Designing a minibinder against a Kitasatospora DUF6188 protein

Our target was a DUF6188 family protein from Kitasatospora, possibly just one domain of it. Here is its sequence: MRTDTTSVEHADRWVPGLRGRPVTGVGTTPHLVLSLAPGWEVGVEGPALLSHGPVHANPGLPLAPASRDLALRLLGASVLSAVAFKSGALRVVFDTGLHLTCPGESSAWRITGPERWCFTSVPGGGLTVLPGPGSGPGSAPGTAGAR

The starting design was a minibinder of 77 residues: MARVSRRLLRRARRVARREARRLGYAAVVPPSDDPDSVWVYLFPKSDSSPPPSAALNFEPADDDGPHPLYYARIRRR

Co-folded model of the target and the binder:
Amino acid sequence: MRTDTTSVEHADRWVPGLRGRPVTGVGTTPHLVLSLAPGWEVGVEGPALLSHGPVHANPGLPLAPASRDLALRLLGASVLSAVAFKSGALRVVFDTGLHLTCPGESSAWRITGPERWCFTSVPGGGLTVLPGPGSGPGSAPGTAGAR
Amino acid sequence: MARVSRRLLRRARRVARREARRLGYAAVVPPSDDPDSVWVYLFPKSDSSPPPSAALNFEPADDDGPHPLYYARIRRR
Repeated sequence: MRTDTTSVEHADRWVPGLRGRPVTGVGTTPHLVLSLAPGWEVGVEGPALLSHGPVHANPGLPLAPASRDLALRLLGASVLSAVAFKSGALRVVFDTGLHLTCPGESSAWRITGPERWCFTSVPGGGLTVLPGPGSGPGSAPGTAGAR
Repeated sequence: MARVSRRLLRRARRVARREARRLGYAAVVPPSDDPDSVWVYLFPKSDSSPPPSAALNFEPADDDGPHPLYYARIRRR
């Protein structure tokens, strides 16, 4: 399996460059934090669901406390798919068959990565994205011409 | 750590390999905590385009998204 290191924007979503990356650390308190090599982190304050298979096929468990043991099994898993929707929803699928699902508008989560990538859900709905150093945001006047 | 039967897992792997080869996709068959079913995941290795066979009941994970991941549940008969 080839890892994809590039984060890509589409009309309604971003695809963070997480495919193929293994989970190297799992924290569950005060909320879920996944460390992924190299230099990626997924933090989820919730609400969110962790399910075996897609959430519509199996009811998921809320992240805490019912799913703590299941979340710890993510250690060593690799990401198959990660999609950050511009609505603020997040879906991550792991090669263990576990799906992490964060609904839009209500879930607080963040993904950080190398080169200062940062994807953050917005309270009430939406997504903020800070691209890495080699892909600056367009028309960002905060660093220039503000007088 | 529930274990799916080795026969079911072998069948799921056969379906995955056959369909992945036909499409030019990669496949993953995860461990299963359900003795009666196994998930199969398929995704393009490169710029391949056709979807999996409808008869195999693969569904797209991303609702026609630009980075397709397809999955299906293979059940014990």

The site on the target included strands bearing the hydrophobic V15, L80 and V93, along with H10, R13, R91 and H99. Loops contributed P54, H56 and the stretch from D95 to G97.

All structures and outcomes here were computed predictions, and none was measured. Each round mutated the best design so far, which I'll call the parent, and only an improvement replaced it.

Round 1 changed D to P at position 62, in a binder loop where the aspartate formed a salt bridge with target R91. When this mutation was introduced, predicted binding weakened. The proline offered R91 only a backbone hydrogen bond, which suggested that the negative charge mattered.

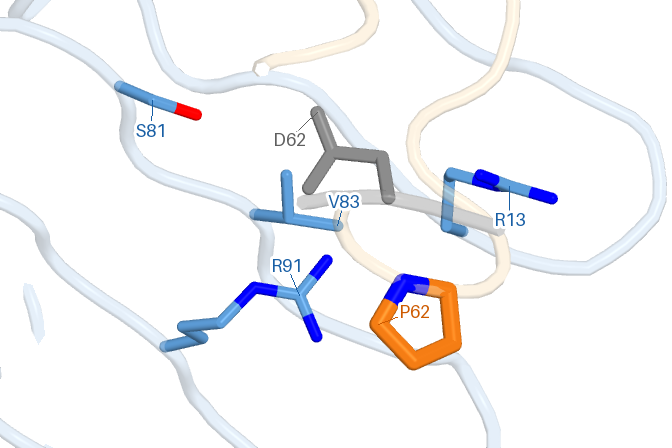
D to P at position 62 near target R13, S81, V83 and R91, with the old side chain gray, the new one orange and target residues blue. Only one of the repeated predictions is pictured each time, with dashes for its possible hydrogen bonds; the description keeps to bonds found in a majority of the models.

Round 2 combined H to P at position 67 with Y to L at position 70. The histidine had grazed target R19, while the tyrosine had no stable contact. Predicted binding surpassed that of the parent, and both mutations were carried forward. Binder P67 rested on target V15, and target R13 gained a salt bridge with binder D63 and a hydrogen bond to the backbone of binder P66, though binder L69 left target S81. L70 made no stable contact. Proline may have shaped the loop to fit, but neither mutation was tested alone.

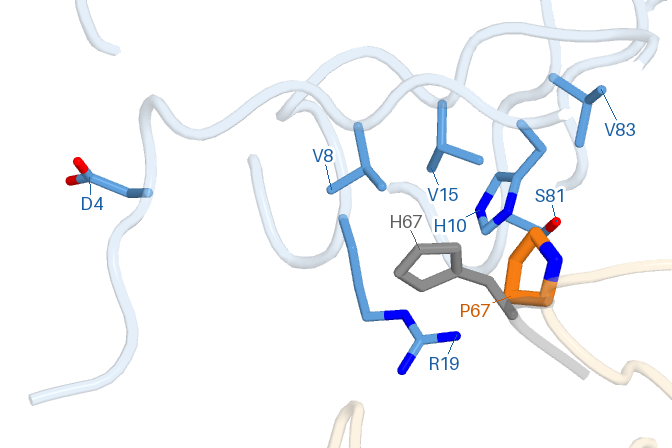
H to P at position 67, with target H10, V15, R19 and V83.

Round 3 changed R to Y at position 73, on the binder's third strand, where the arginine just brushed target N58. Introducing it left modelled binding about the same, so the parent stayed. The tyrosine found no steady partner, and new contacts from binder D47 to target V8, H10 and V15 brought no evident benefit.

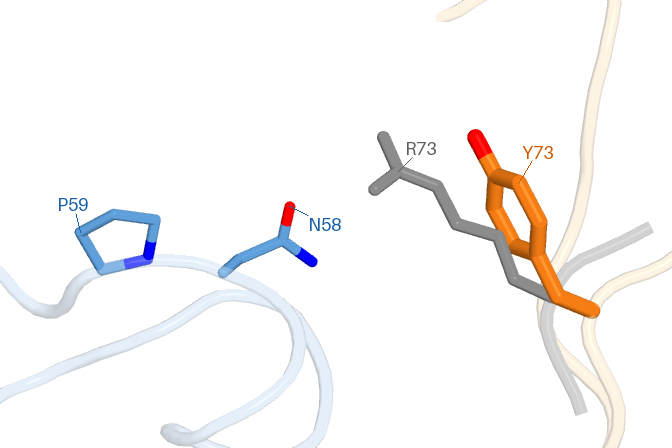
R to Y at position 73, with target N58 and P59.

Round 4 changed L to Y at position 69, a loop residue lying against target V93. The thing to know about this mutation is that it greatly weakened the predicted interaction. The new tyrosine kept V93 and hydrogen bonded to target H99, but binder Y41 lost its own bond to H99 and its packing against target L80 and V93. The larger ring probably crowded Y41 out.

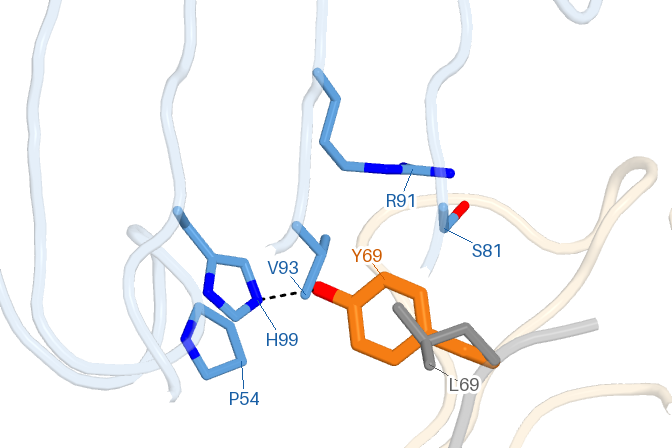
L to Y at position 69, with target S81, R91, V93 and H99.

Round 5 paired P to R at position 30 with A to P at position 61. The proline had sat against target D95, T96 and G97, and the alanine had skimmed target R91. According to the structural model, the pair sharply decreased binding. The binder could no longer be placed reliably. Arginine may have fitted that target loop poorly, or the new proline may have distorted the binder.

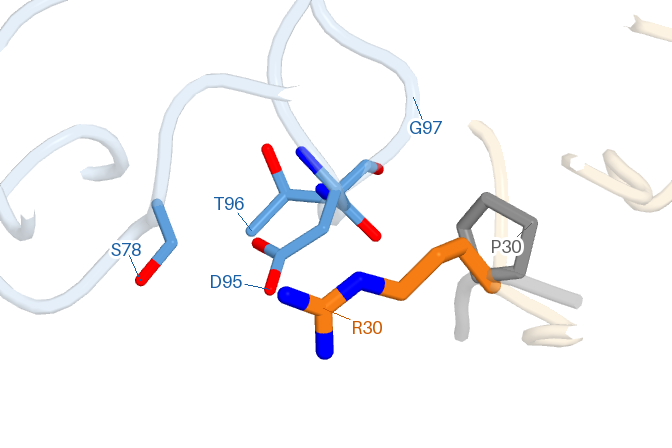
P to R at position 30, overlaid on the parent's pose, with target D95, T96 and G97.

Round 6 brought P to G at position 31 and Y to R at position 41. The proline had lightly touched target H52 and T96. The tyrosine, on the second strand, had nestled against target L80, V93, G97 and H99, hydrogen bonding to that histidine. With these mutations, predicted binding was greatly weakened, and no trustworthy pose emerged. Burying a charge against leucine and valine was a plausible cause, though glycine may also have loosened its loop.

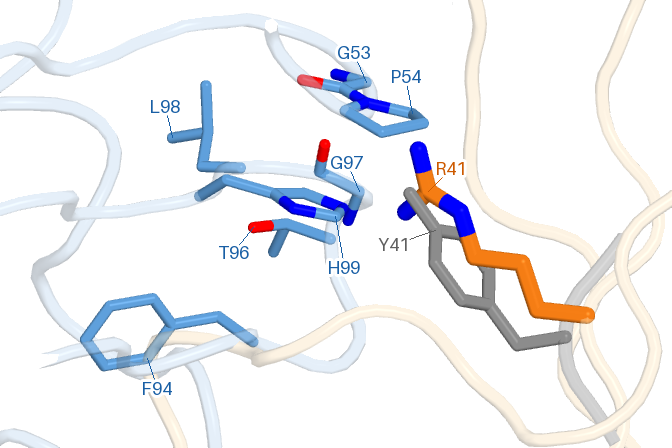
Y to R at position 41, overlaid on the parent's pose, with target P54, G97 and H99.

Round 7 made E to D at position 59 and P to K at position 66. The glutamate had no steady contact, whereas the proline lay on target H10 and bonded through its backbone to target R13. Predicted binding trailed far behind the parent's. Neither new residue held the target, the pose shifted, and binder D63 and P67 lost target R13 and V15 respectively. Losing the proline may have unseated this loop, although its effect was not isolated.

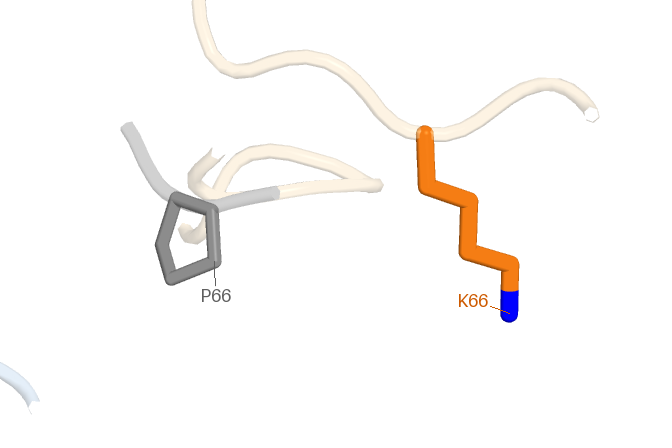
P to K at position 66, with the parent laid onto the new pose and no target residue close enough to draw.

Round 8 joined D to E at position 63 with R to L at position 73. The aspartate had formed a salt bridge with target R13, and the arginine had grazed target N58. Introducing the pair lowered computed binding. Neither replacement made a lasting contact, and R13 paired with binder D62 instead. The longer glutamate may have suited the loop poorly, but the leucine could have contributed.

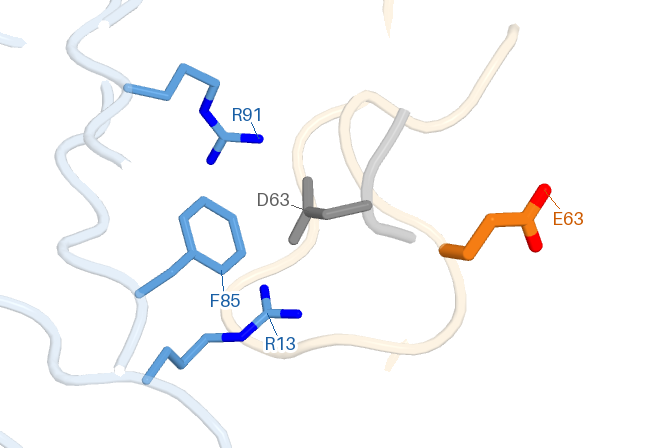
D to E at position 63, with target R13, F85 and R91.

Round 9 changed Y to F at position 41, removing just the hydroxyl from the residue that bonded to target H99. The point about this mutation is that it weakened the predicted interaction. The ring still met target G97 and H99 but lost the hydrogen bond, along with target L80 and V93. New contacts from binder D47 and A61 did not compensate. The hydroxyl apparently helped seat the whole ring.

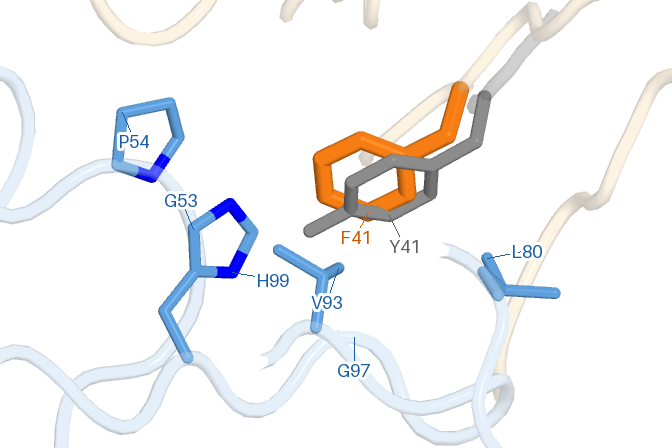
Y to F at position 41, with target L80, V93, G97 and H99.

Round 10 changed D to G at position 63, the salt bridge partner of target R13. According to the structural model, this increased binding, and the variant became the parent. Glycine made no steady contact, but binder Y71 now leaned on target H56. Perhaps the loop gained more from backbone freedom than it had from the salt bridge.

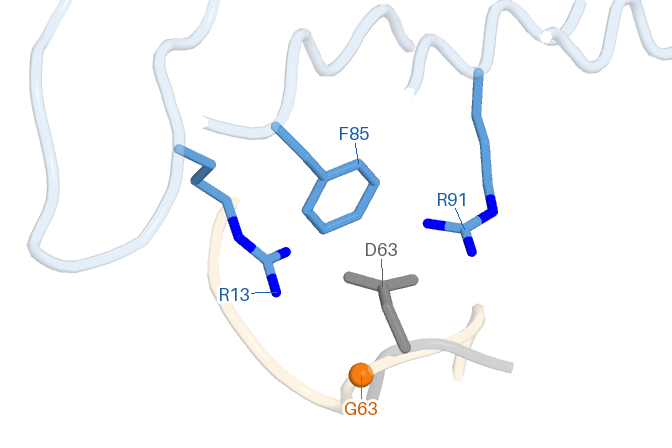
D to G at position 63, with target R13, F85 and R91.

Round 11 combined E to S at position 59 with Y to F at position 71. The glutamate had brushed target H56, and the tyrosine, on the third strand, had covered target P54 and H56. When both were introduced, predicted binding weakened. Phenylalanine kept that packing, serine had no steady partner, and the backbone of binder P31 gained a hydrogen bond to target H52. These contacts did not explain the loss.

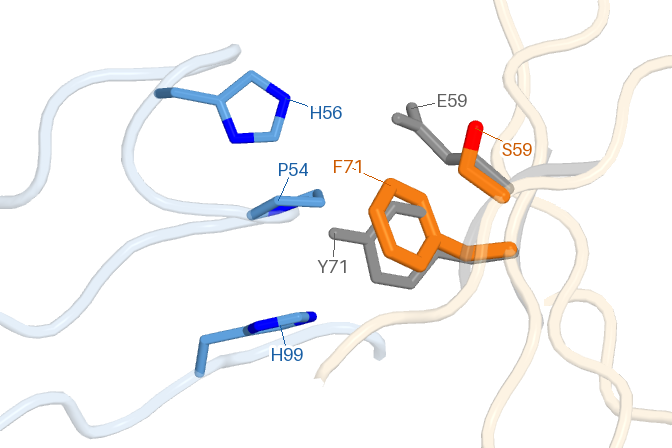
Y to F at position 71 and E to S at position 59, with target P54, H56 and H99.

Round 12 made V to T at position 28 and P to F at position 67, which rested on target D95 and V15 respectively. Modelled binding fell far short of the parent's. Both contacts survived and others appeared, but binder P66 lost its backbone bond to target R13, and binder Y71 left target H56. The loop may have needed proline's rigidity, though the more polar threonine could also have hurt.

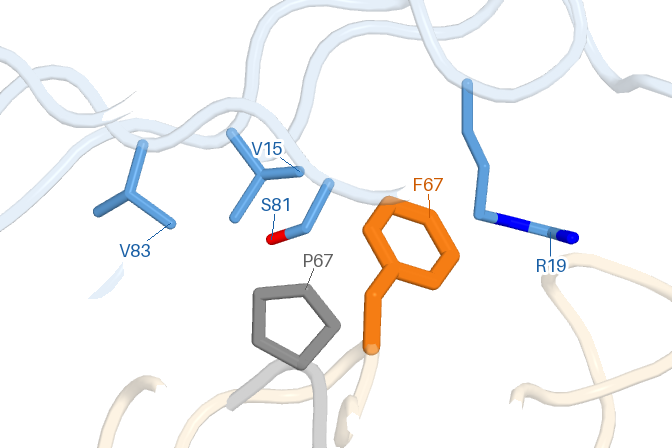
P to F at position 67, with target V15, R19, S81 and V83.

Round 13 changed G to W at position 65, a loop residue that scarcely reached target R13. Introducing it lowered predicted binding. Tryptophan found no stable contact, although binder D33 and P67 picked up target H52 and V83 respectively. The loop probably gave up glycine's flexibility for bulk it could not use.

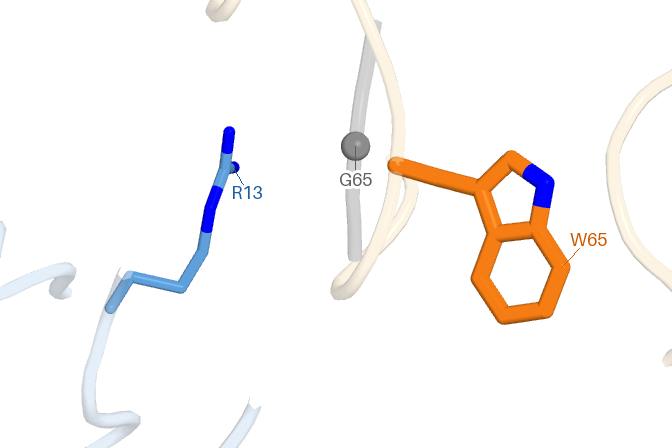
G to W at position 65, with target R13.

Round 14 paired Y to L at position 41 with Y to E at position 71. The first ring had occupied the patch around target V93 and H99, and the second had covered target P54 and H56. The thing to know about this pair is that it severely weakened the predicted interaction. No dependable pose remained, plausibly because both aromatic surfaces were gone.

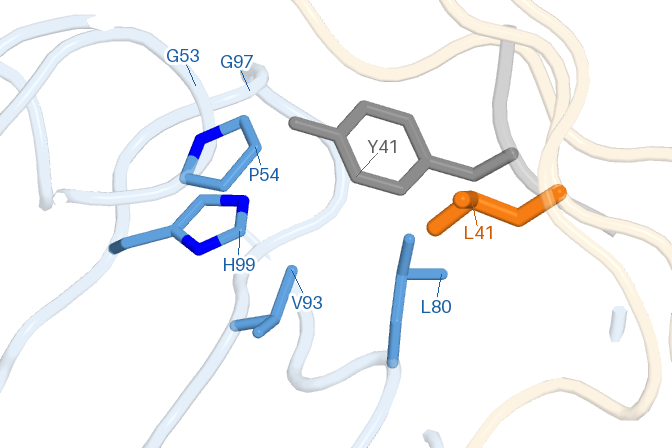
Y to L at position 41, overlaid on the parent's pose, with target L80, V93, G97 and H99.

Round 15 replaced the same tyrosines, beside target H99 and P54, with Y to A at position 41 and Y to R at position 71. According to the model, binding decreased greatly, and the binder's placement became uncertain. Alanine presumably left a gap and arginine may have been a poor substitute for a ring, but their effects could not be separated.

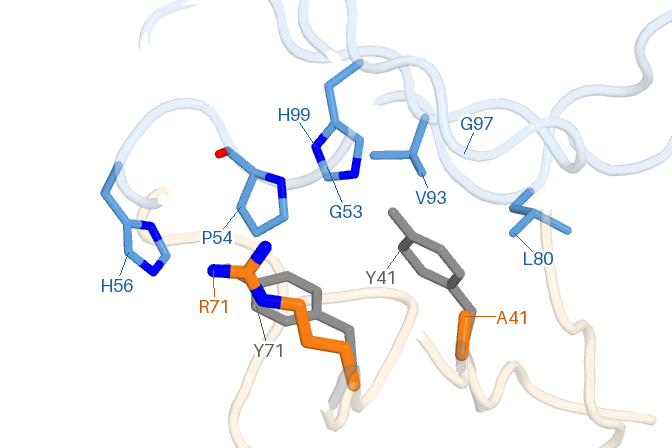
Y to A at position 41 and Y to R at position 71, overlaid on the parent's pose, with target P54, H56, V93 and H99.

Round 16 brought D to M at position 33 and F to V at position 43. The aspartate had formed a salt bridge with target R73, and the phenylalanine had pressed on target L80. With both introduced, predicted binding was essentially unchanged, and the parent stayed. Methionine settled against target H52, while valine hardly reached L80. Either the old contacts mattered little or the gain offset their loss.

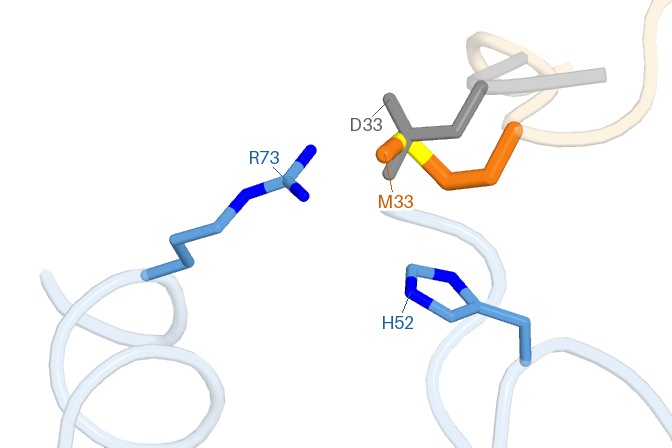
D to M at position 33, with target H52 and R73.

Round 17 changed D to E at position 62, lengthening the side chain paired with target R91. Predicted binding trailed that of the parent. Glutamate hydrogen bonded to target H56 and held R91 only through its backbone, while the backbones of binder G63 and D64 bonded to target R13. As with proline, the salt bridge disappeared, suggesting that aspartate's length mattered as well as its charge.

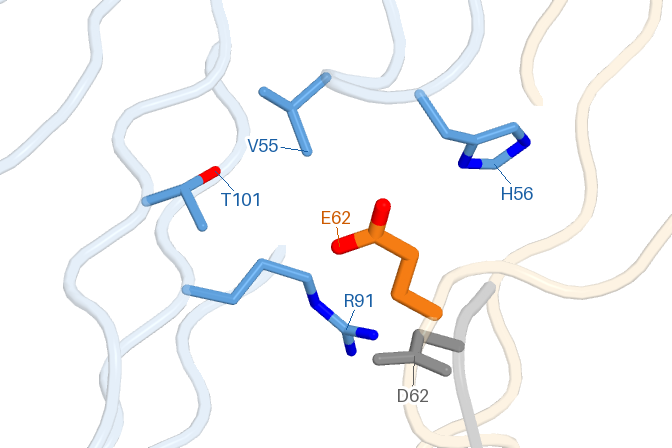
D to E at position 62, with target V55, H56, R91 and T101.

Round 18 combined F to Y at position 43, which lay on target L80, with E to N at position 59, which grazed target H56. Introducing them lowered computed binding. Tyrosine kept L80 and binder L69 also reached it, but asparagine had no steady contact and binder D33 lost its salt bridge to target R73. Which mutation was responsible remained unclear.

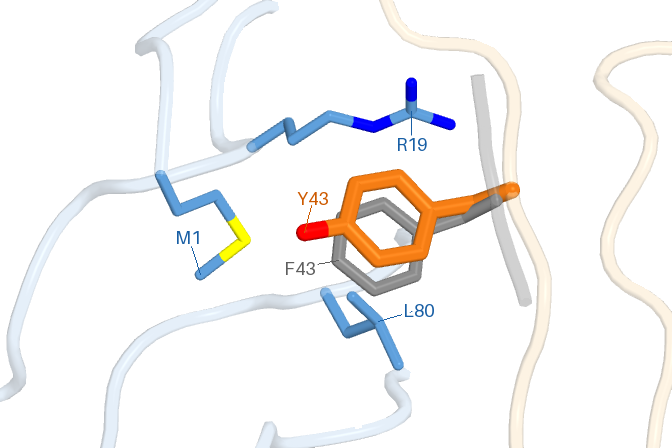
F to Y at position 43, with target M1, R19 and L80.

Round 19 made Y to G at position 41 and S to D at position 46. The tyrosine had filled the space by target L80, V93, G97 and H99, and the serine had skimmed target R19. What to know here is that the pair greatly weakened the predicted interaction. The model found no convincing arrangement, most likely because the ring was gone, although the aspartate was not tested alone.

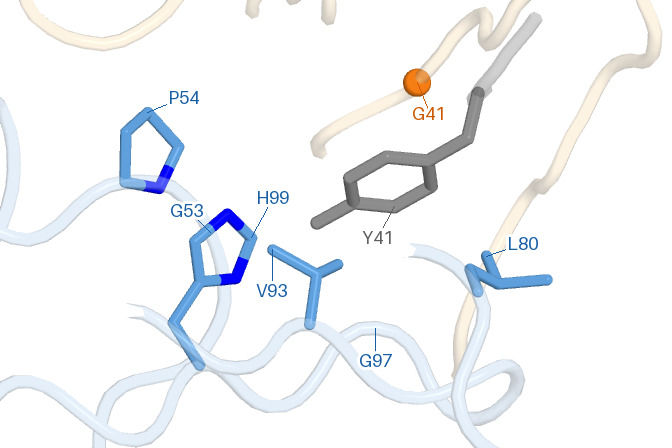
Y to G at position 41, overlaid on the parent's pose, with target L80, V93, G97 and H99.

The best design overall came from round 10, and it was predicted to bind far better than the start. It carried D to G at position 63, H to P at position 67 and Y to L at position 70. Here is its sequence: MARVSRRLLRRARRVARREARRLGYAAVVPPSDDPDSVWVYLFPKSDSSPPPSAALNFEPADGDGPPPLLYARIRRR

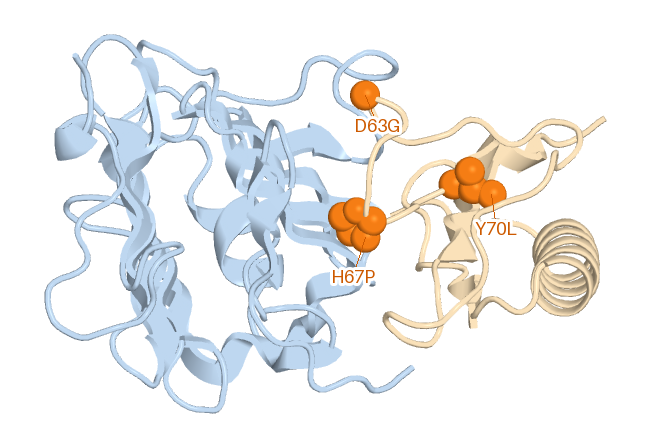
The final complex, with the target pale blue, the binder pale orange and the side chains that differ from the start as orange spheres.

So what did this target want? The predictions favored tyrosine at binder position 41, with its ring against target L80, V93 and G97 and a hydrogen bond to target H99. Every variant that replaced it fared worse. They also favored leucine over the bulkier tyrosine at position 69, and aspartate at position 62 to pair with target R91. Binder W39 and Y71 covered the target loop around P54, and binder V28 and P30 met the one around T96, though none of these was tested alone.

In the binder loop facing target H10, R13 and V15, the predictions favored glycines at positions 63 and 65 and, on the evidence of paired mutations, prolines at 66 and 67. Binder positions 33, 43 and 73 tolerated some change. The things to avoid, by these predictions, were replacing or crowding binder Y41, changing the charge or reach of binder D62, and loading that loop with large side chains.